The target was a bacterial glutaredoxin domain-containing protein: MIKSDSKVLIYSTSWCGPCSNAKRLLKEKGIMYVEIDIEEKGMSRGDLFNITGGRTVPQIVVDGETIGGYDNLTDLDSNGLLIS

The starting design was a 94-residue helical minibinder: GRSLEQVKAIARELAREFEKEEDREVVNRWIDEATSVREANYVIYVVVLMLLAIESPADKERVIALIRAGRHDEAAALAQELAEREREERRANQ

Modelled complex:
Amino acid sequence: MIKSDSKVLIYSTSWCGPCSNAKRLLKEKGIMYVEIDIEEKGMSRGDLFNITGGRTVPQIVVDGETIGGYDNLTDLDSNGLLIS
Amino acid sequence: GRSLEQVKAIARELAREFEKEEDREVVNRWIDEATSVREANYVIYVVVLMLLAIESPADKERVIALIRAGRHDEAAALAQELAEREREERRANQ
Repeated sequence: MIKSDSKVLIYSTSWCGPCSNAKRLLKEKGIMYVEIDIEEKGMSRGDLFNITGGRTVPQIVVDGETIGGYDNLTDLDSNGLLIS
Repeated sequence: GRSLEQVKAIARELAREFEKEEDREVVNRWIDEATSVREANYVIYVVVLMLLAIESPADKERVIALIRAGRHDEAAALAQELAEREREERRANQ
């Protein structure tokens, strides 16, 4: 599902435990990602929803498709689908 | 999930944020040519990086040139590389 050559984007904020956890998990798996801090970039939660379909952080996008947040990432991990 | 038409509508809305008409035309052509949800989502990925992660106008033009040439995988790879470089530069300056 998510491989070392996947294009991964995380929408985050600086004081977000699940965001930190998602980034740590991807790093541990050797999966590259780009982070968009929505507060730094002036994005509203409405803007986030329009782009990703979700209003909370993190929103994790893989090859342009939103998979959801940290819980969705851990579900993939538990099924062996985070592959470096 | 979202339909092809829904994903394209998101991409077109984002494309309006480009200041240059030429850039909007290049991106809208890619959107029009996309025939799958996967490809339309890929357009959103590249556009989001150009609007939100890459600050250098010259670097954005490099990505646009690849999109214009139809080299979409290379455009995405370059956009990711440039976004990562700017993130690392900000951390190094803190």

The site centred on the target's strands, around L9, Y11 and V34 to I36. It extended to the loop residues K7, D63 and G64 and to helical segments carrying K41, N50 and I51. Helix 3 of the binder lay across the strands, helix 5 ran past target K7, V34 and E35, and helix 1 and the loop before it met the region around target I51.

All structures and effects on binding described here were computed by a structure prediction model, not measured.

## Design 1: I10T

On this prediction, I10T would make binding about the same. In binder helix 1, isoleucine had only grazed target N50 and I51, whereas threonine hydrogen-bonded to the N50 backbone. The new bond brought no clear benefit, and I10 stayed.

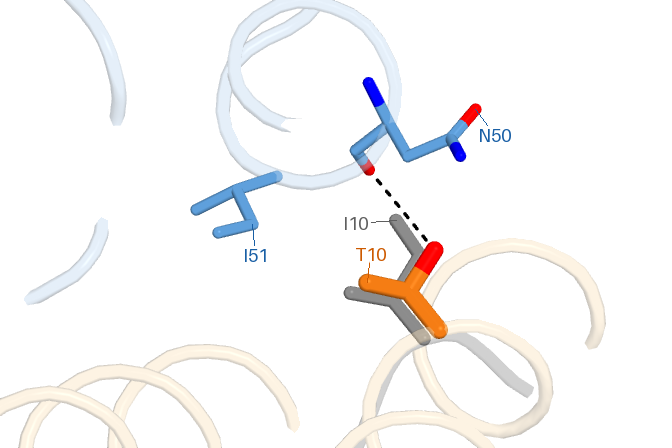
I10T beside target N50 and I51, with the old side chain in gray, the new one in orange and target residues in blue. In every panel, a dashed line is a polar contact in that particular model; the discussion ignores those that don't recur across predictions.

## Design 2: I44V

The model said I44V left the interface about as strong as before. Both side chains made only glancing contact from helix 3 to target I51, so removing a methyl group probably cost little. The starting design remained the best so far.

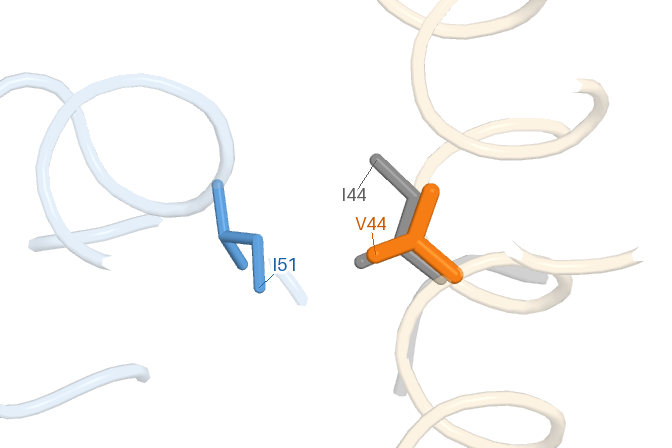
I44V next to target I51.

## Design 3: Y45H

Introducing Y45H into the binder greatly raised its predicted affinity. Tyrosine, in helix 3, had rested against target K7 and L9. Histidine kept those contacts, reached target G64 and hydrogen-bonded to its backbone. The smaller ring probably placed a polar nitrogen where the loop could use it.

Elsewhere, binder Q80 gained a hydrogen bond to the target V8 backbone, and binder I10 and E88 settled against target N50 and M32, respectively. The salt bridge from binder E55 to target K41 was lost. This became the best design so far, and H45 was carried forward.

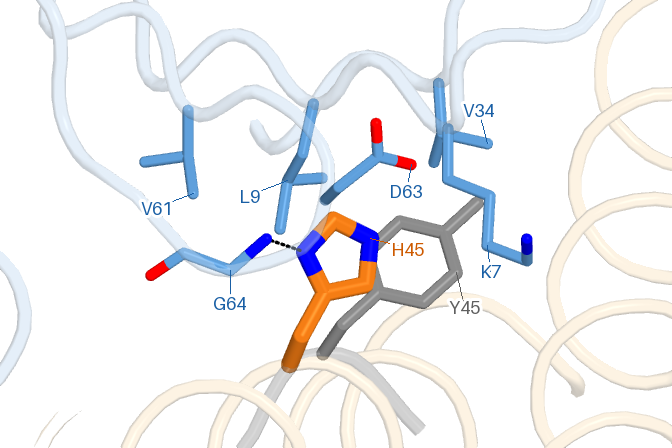
Y45H among target K7, L9, V61, D63 and G64.

## Design 4: Q80L

Q80L was predicted to make binding much weaker. Glutamine, in helix 5, had lain against target K7 while bonding to the V8 backbone. Leucine touched target K7 and V34, but its side chain could not hydrogen-bond. The bonds from binder H45 to target G64 and from binder R87 to target Y33 also disappeared, suggesting a wider disturbance. Q80 was kept.

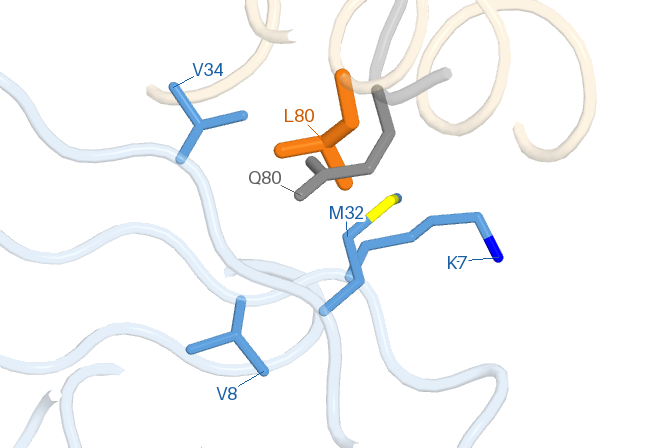
Q80L with target K7, V8, M32 and V34.

## Design 5: Q80K

According to the model, Q80K severely weakened the interface. The binder could not be placed reliably, so there were no new contacts to interpret. Replacing a neutral amide with a positive charge near target K7 may have been unfavorable. The substitution was dropped.

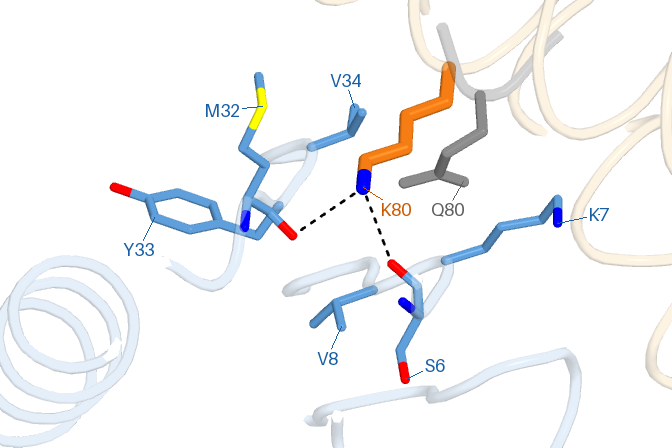
Q80K near target S6 to V8 and M32 to V34.

## Design 6: L52H

With L52H, the binder roughly kept its computed affinity. Leucine, in helix 3, had leaned on target I36 and made a backbone hydrogen bond to target K41. Histidine preserved both and added packing against K41, while binder V48 reached target I36. The ring was tolerated without clear gain, so L52 stayed.

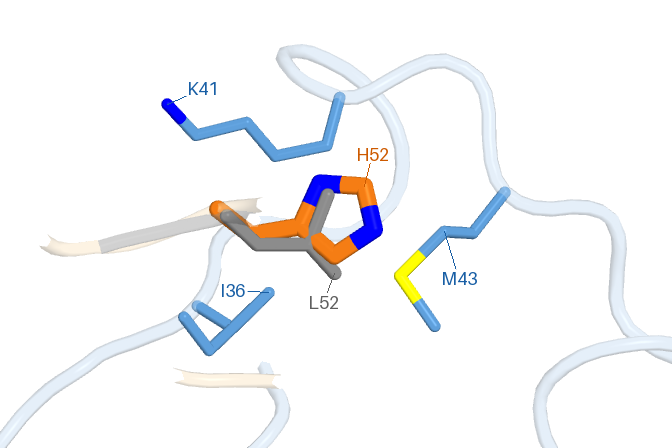
L52H beside target I36, K41 and M43.

## Design 7: H45F

On this prediction, H45F would make binding far weaker. Phenylalanine still met target K7 and L9 but lost both the contact and the hydrogen bond with G64. Binder Q80 also lost its bond to target V8, and salt bridges regained with target K41 and E35 did not compensate. Since tyrosine had also fared much worse than histidine, an aromatic ring alone seemed insufficient. H45 was retained.

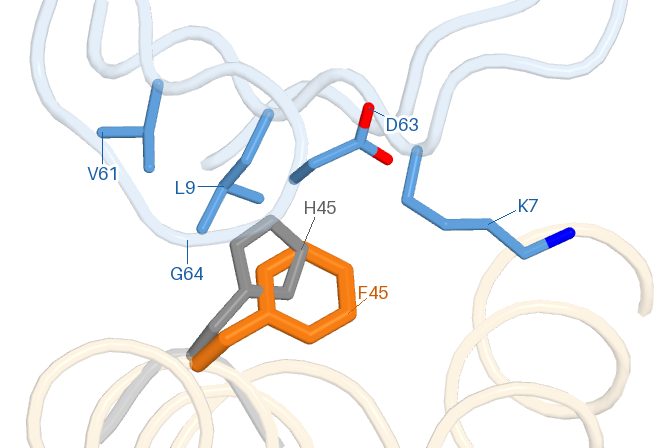
H45F with target K7, L9, V61, D63 and G64.

## Design 8: Q80F

The model said Q80F weakened the interface. Phenylalanine spread over target K7, V8 and L9 but gave up glutamine's bond to the V8 backbone. Binder H45 also switched its hydrogen bond from target G64 to Y11. Broader packing apparently could not replace the earlier polar arrangement, and Q80 stayed.

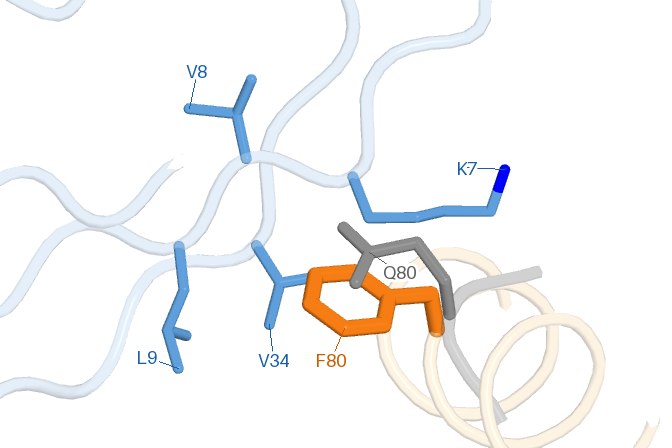
Q80F beside target K7, V8, L9 and V34.

## Design 9: L52D

Introducing L52D sharply lowered the binder's predicted affinity. Aspartate kept leucine's contact with target I36 and the backbone bond to K41, and also lay against K41. The tolerated histidine had done the same, so contacts did not explain the loss. One possibility was the cost of stripping water from a carboxylate beside hydrophobic I36. L52 was kept.

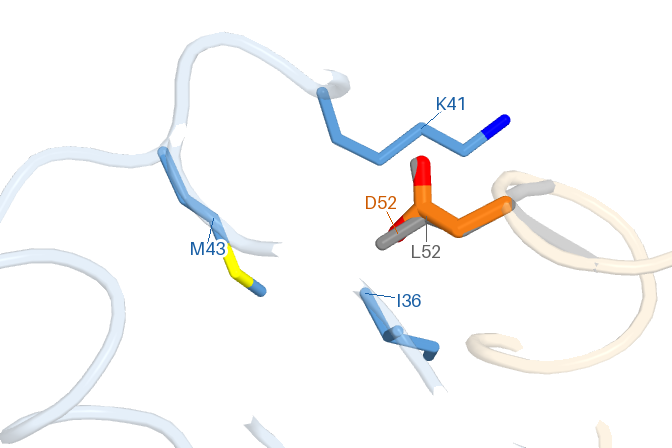
L52D near target I36, K41 and M43.

## Design 10: R87Y

R87Y was predicted to make binding stronger. In the best design so far, this helix 5 arginine had rested on target Y33 and hydrogen-bonded to it. Tyrosine lay against both Y33 and E35 and bonded to E35, while binder Y42 gained contact with target D63. A rigid ring tipped with a hydroxyl plausibly suited this partly aromatic, partly acidic strand. Y87 was carried forward with H45.

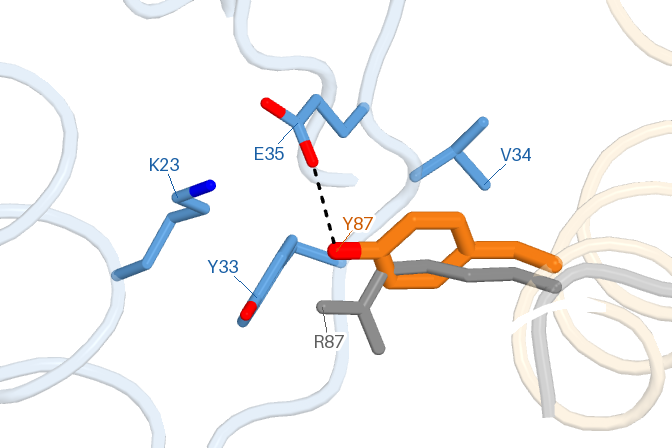
R87Y with target K23, Y33, V34 and E35.

## Design 11: Y42N

In the model, Y42N left the strength of the interface essentially intact. The helix 3 tyrosine had touched target D63, whereas asparagine found no lasting partner. That contact therefore seemed dispensable, but with nothing gained, Y42 stayed.

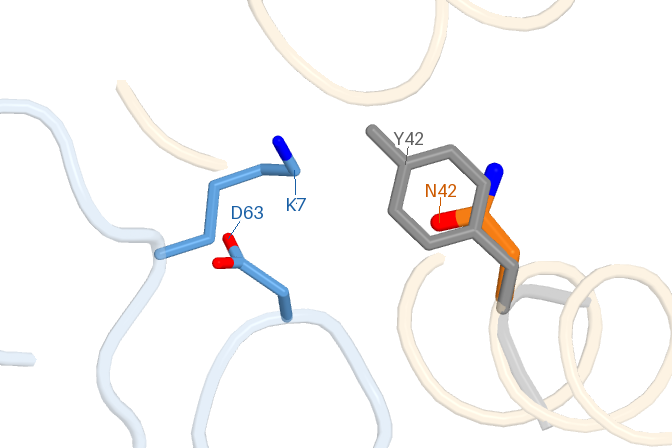
Y42N near target K7 and D63.

## Design 12: R2P

Introducing R2P kept the binder's expected affinity about level. Arginine, in the opening loop, had hydrogen-bonded to the backbone of target N50 and I51. Proline made no consistent contact, and binder Y42 parted from target D63. Bonds from a potentially mobile chain end may have been worth little. The substitution was not adopted.

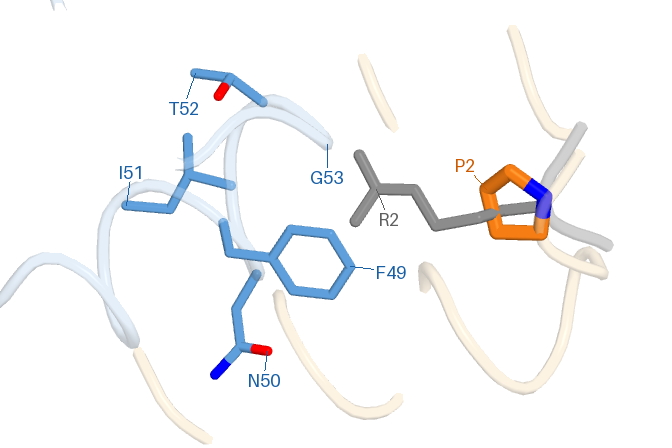
R2P beside target F49 through G53.

## Design 13: L52V

On this prediction, L52V would make binding weaker. Valine retained the contact with target I36 and the backbone bond to K41, and added packing against K41, so no missing contact accounted for the result. Its short, beta-branched side chain may have filled the space or suited the helix less well than leucine or histidine. L52 remained.

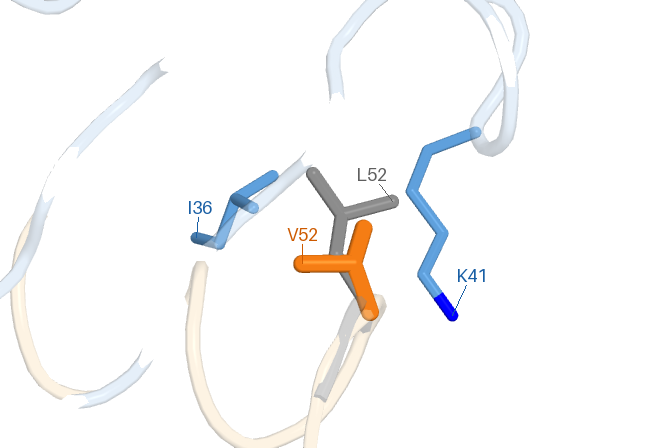
L52V with target I36 and K41.

## Design 14: A83K

The model said A83K greatly weakened the interface. Alanine's methyl group had sat against target V34, and with lysine no dependable arrangement of the complex emerged. Helix 5 probably approached the strand too closely here to admit a long, charged side chain. A83 was kept.

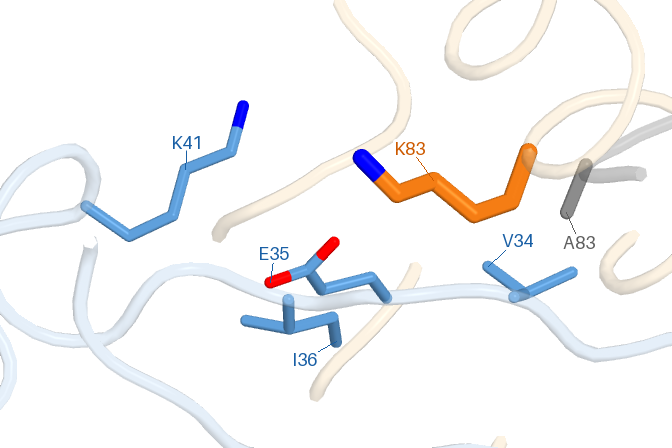
A83K near target V34, E35, I36 and K41.

## Design 15: L14F

With L14F, the binder's predicted affinity hardly changed. Both residues reached target I51 from helix 1. Binder I44 gained contact with I51 as binder V48 lost it, and binder Y42 left target D63. This looked like a reshuffling of packing without net benefit, and L14 stayed.

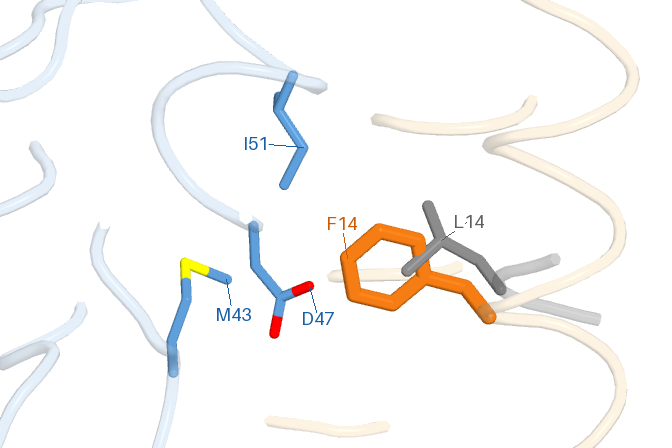
L14F beside target M43, D47 and I51.

## Design 16: I10Y

I10Y was predicted to make little difference to binding. Isoleucine had rested on target N50, while tyrosine covered N50 and I51 and hydrogen-bonded to D47. Binder R38 gained a salt bridge with target E65, but binder L14 and Y42 lost their contacts with target I51 and D63. Gains and losses may have cancelled, and I10 was retained.

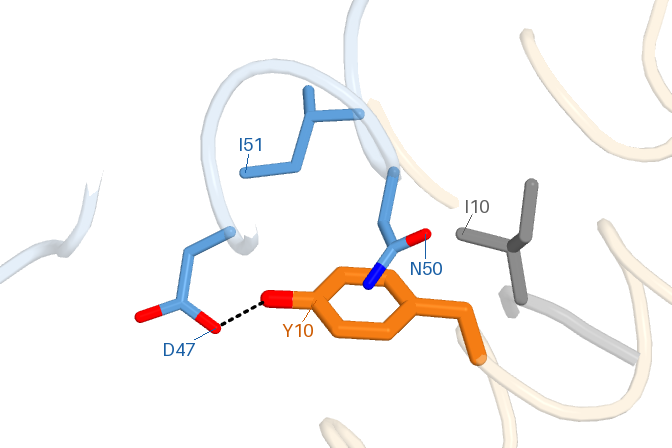
I10Y with target D47, N50 and I51.

## Design 17: V48W

According to the model, V48W left the interface far weaker. Valine, in helix 3, had nestled against target Y11 and I51. The tryptophan design could not be positioned with confidence, so the explanation remained an inference: the large ring probably did not fit this central spot. V48 stayed.

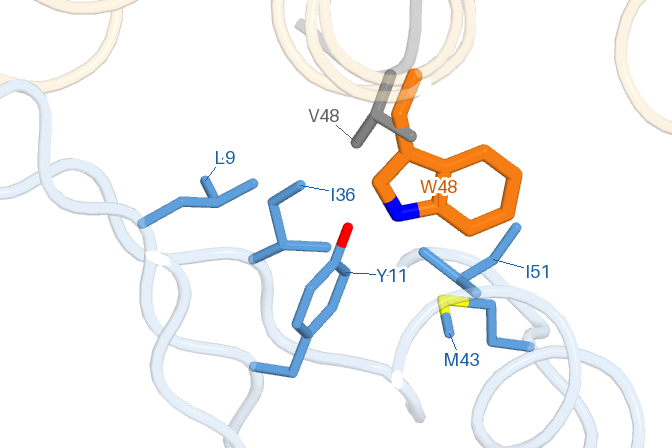
V48W among target L9, Y11, I36, M43 and I51.

## Design 18: Q80E

Introducing Q80E lowered the binder's computed affinity. Glutamate still touched target K7, but it lost the V8 backbone bond and brought negative charge near target D63. Binder H45 lost its packing against target K7 and L9, and new salt bridges from binder E81 and E84 to K7 did not make up the difference. Given the similar shapes, glutamine's advantage probably lay in being neutral and able to donate a hydrogen bond. Q80 was kept.

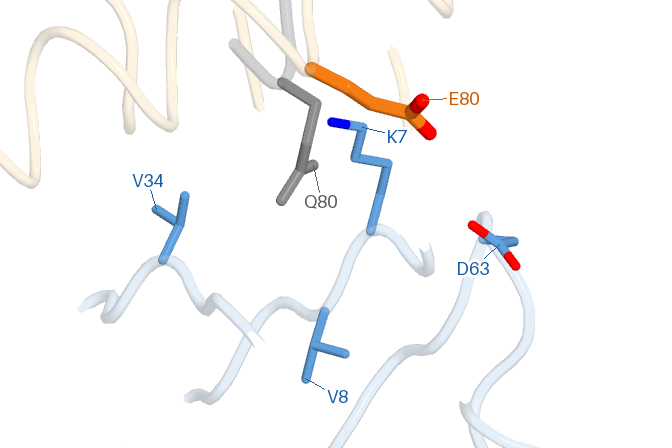
Q80E near target K7, V8, V34 and D63.

## Design 19: Y87F

On this prediction, Y87F would make binding weaker. Phenylalanine preserved the ring's contacts with target Y33 and E35 but lost the hydrogen bond to E35. Because only the hydroxyl had been removed, the comparison suggested that this bond contributed to tyrosine's advantage. Y87 stayed.

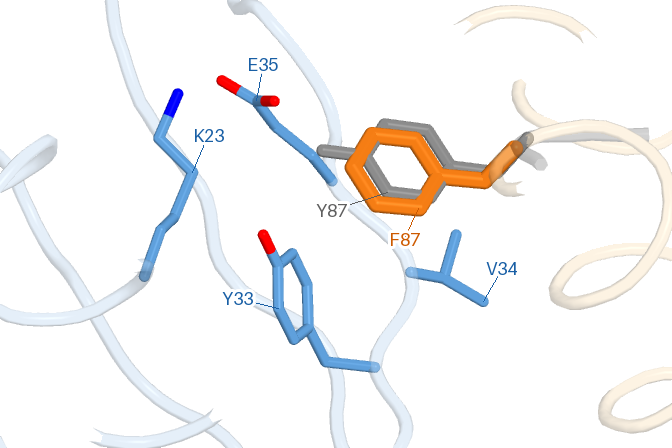
Y87F beside target K23, Y33, V34 and E35.

## The best design and what the target favored

The best design overall was design 10, which carried Y45H and R87Y and was predicted to bind far better than the start, with a confidently modelled interface.

Its sequence was: GRSLEQVKAIARELAREFEKEEDREVVNRWIDEATSVREANYVIHVVVLMLLAIESPADKERVIALIRAGRHDEAAALAQELAEREYEERRANQ

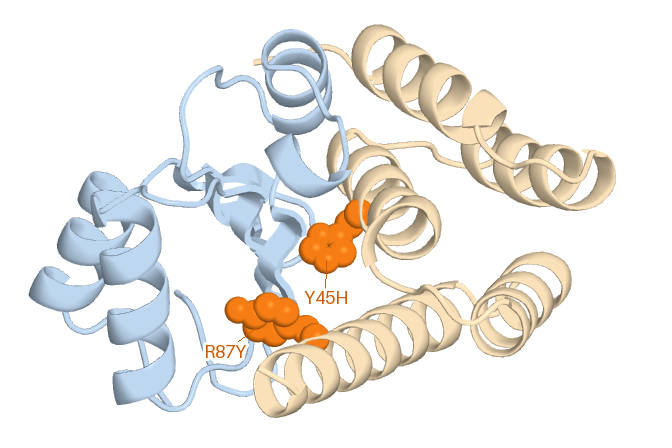
The whole final complex, with the target in pale blue, the binder in pale orange and the side chains changed by Y45H and R87Y as orange spheres.

The predictions favored an interface carried by binder helices 3 and 5, with well-placed hydrogen-bonding groups. They preferred histidine at 45 for the target G64 backbone, glutamine at 80 for the target V8 backbone, and tyrosine at 87 to cover target Y33 and bond to E35. Purely hydrophobic replacements fared worse at each of these positions, as did either charge at 80.

For packing, the predictions favored a compact valine at binder position 48 against target Y11 and I51, and a small alanine at 83 against target V34, although each was compared with only one much larger residue. At 52 they favored leucine or histidine beside target I36, and argued against the shorter valine and especially the charged aspartate.

Binder positions 2, 10, 14, 42 and 44 tolerated the substitutions tried without benefiting from them. Adding contacts there counted for less in the predictions than preserving the central fit and its hydrogen bonds.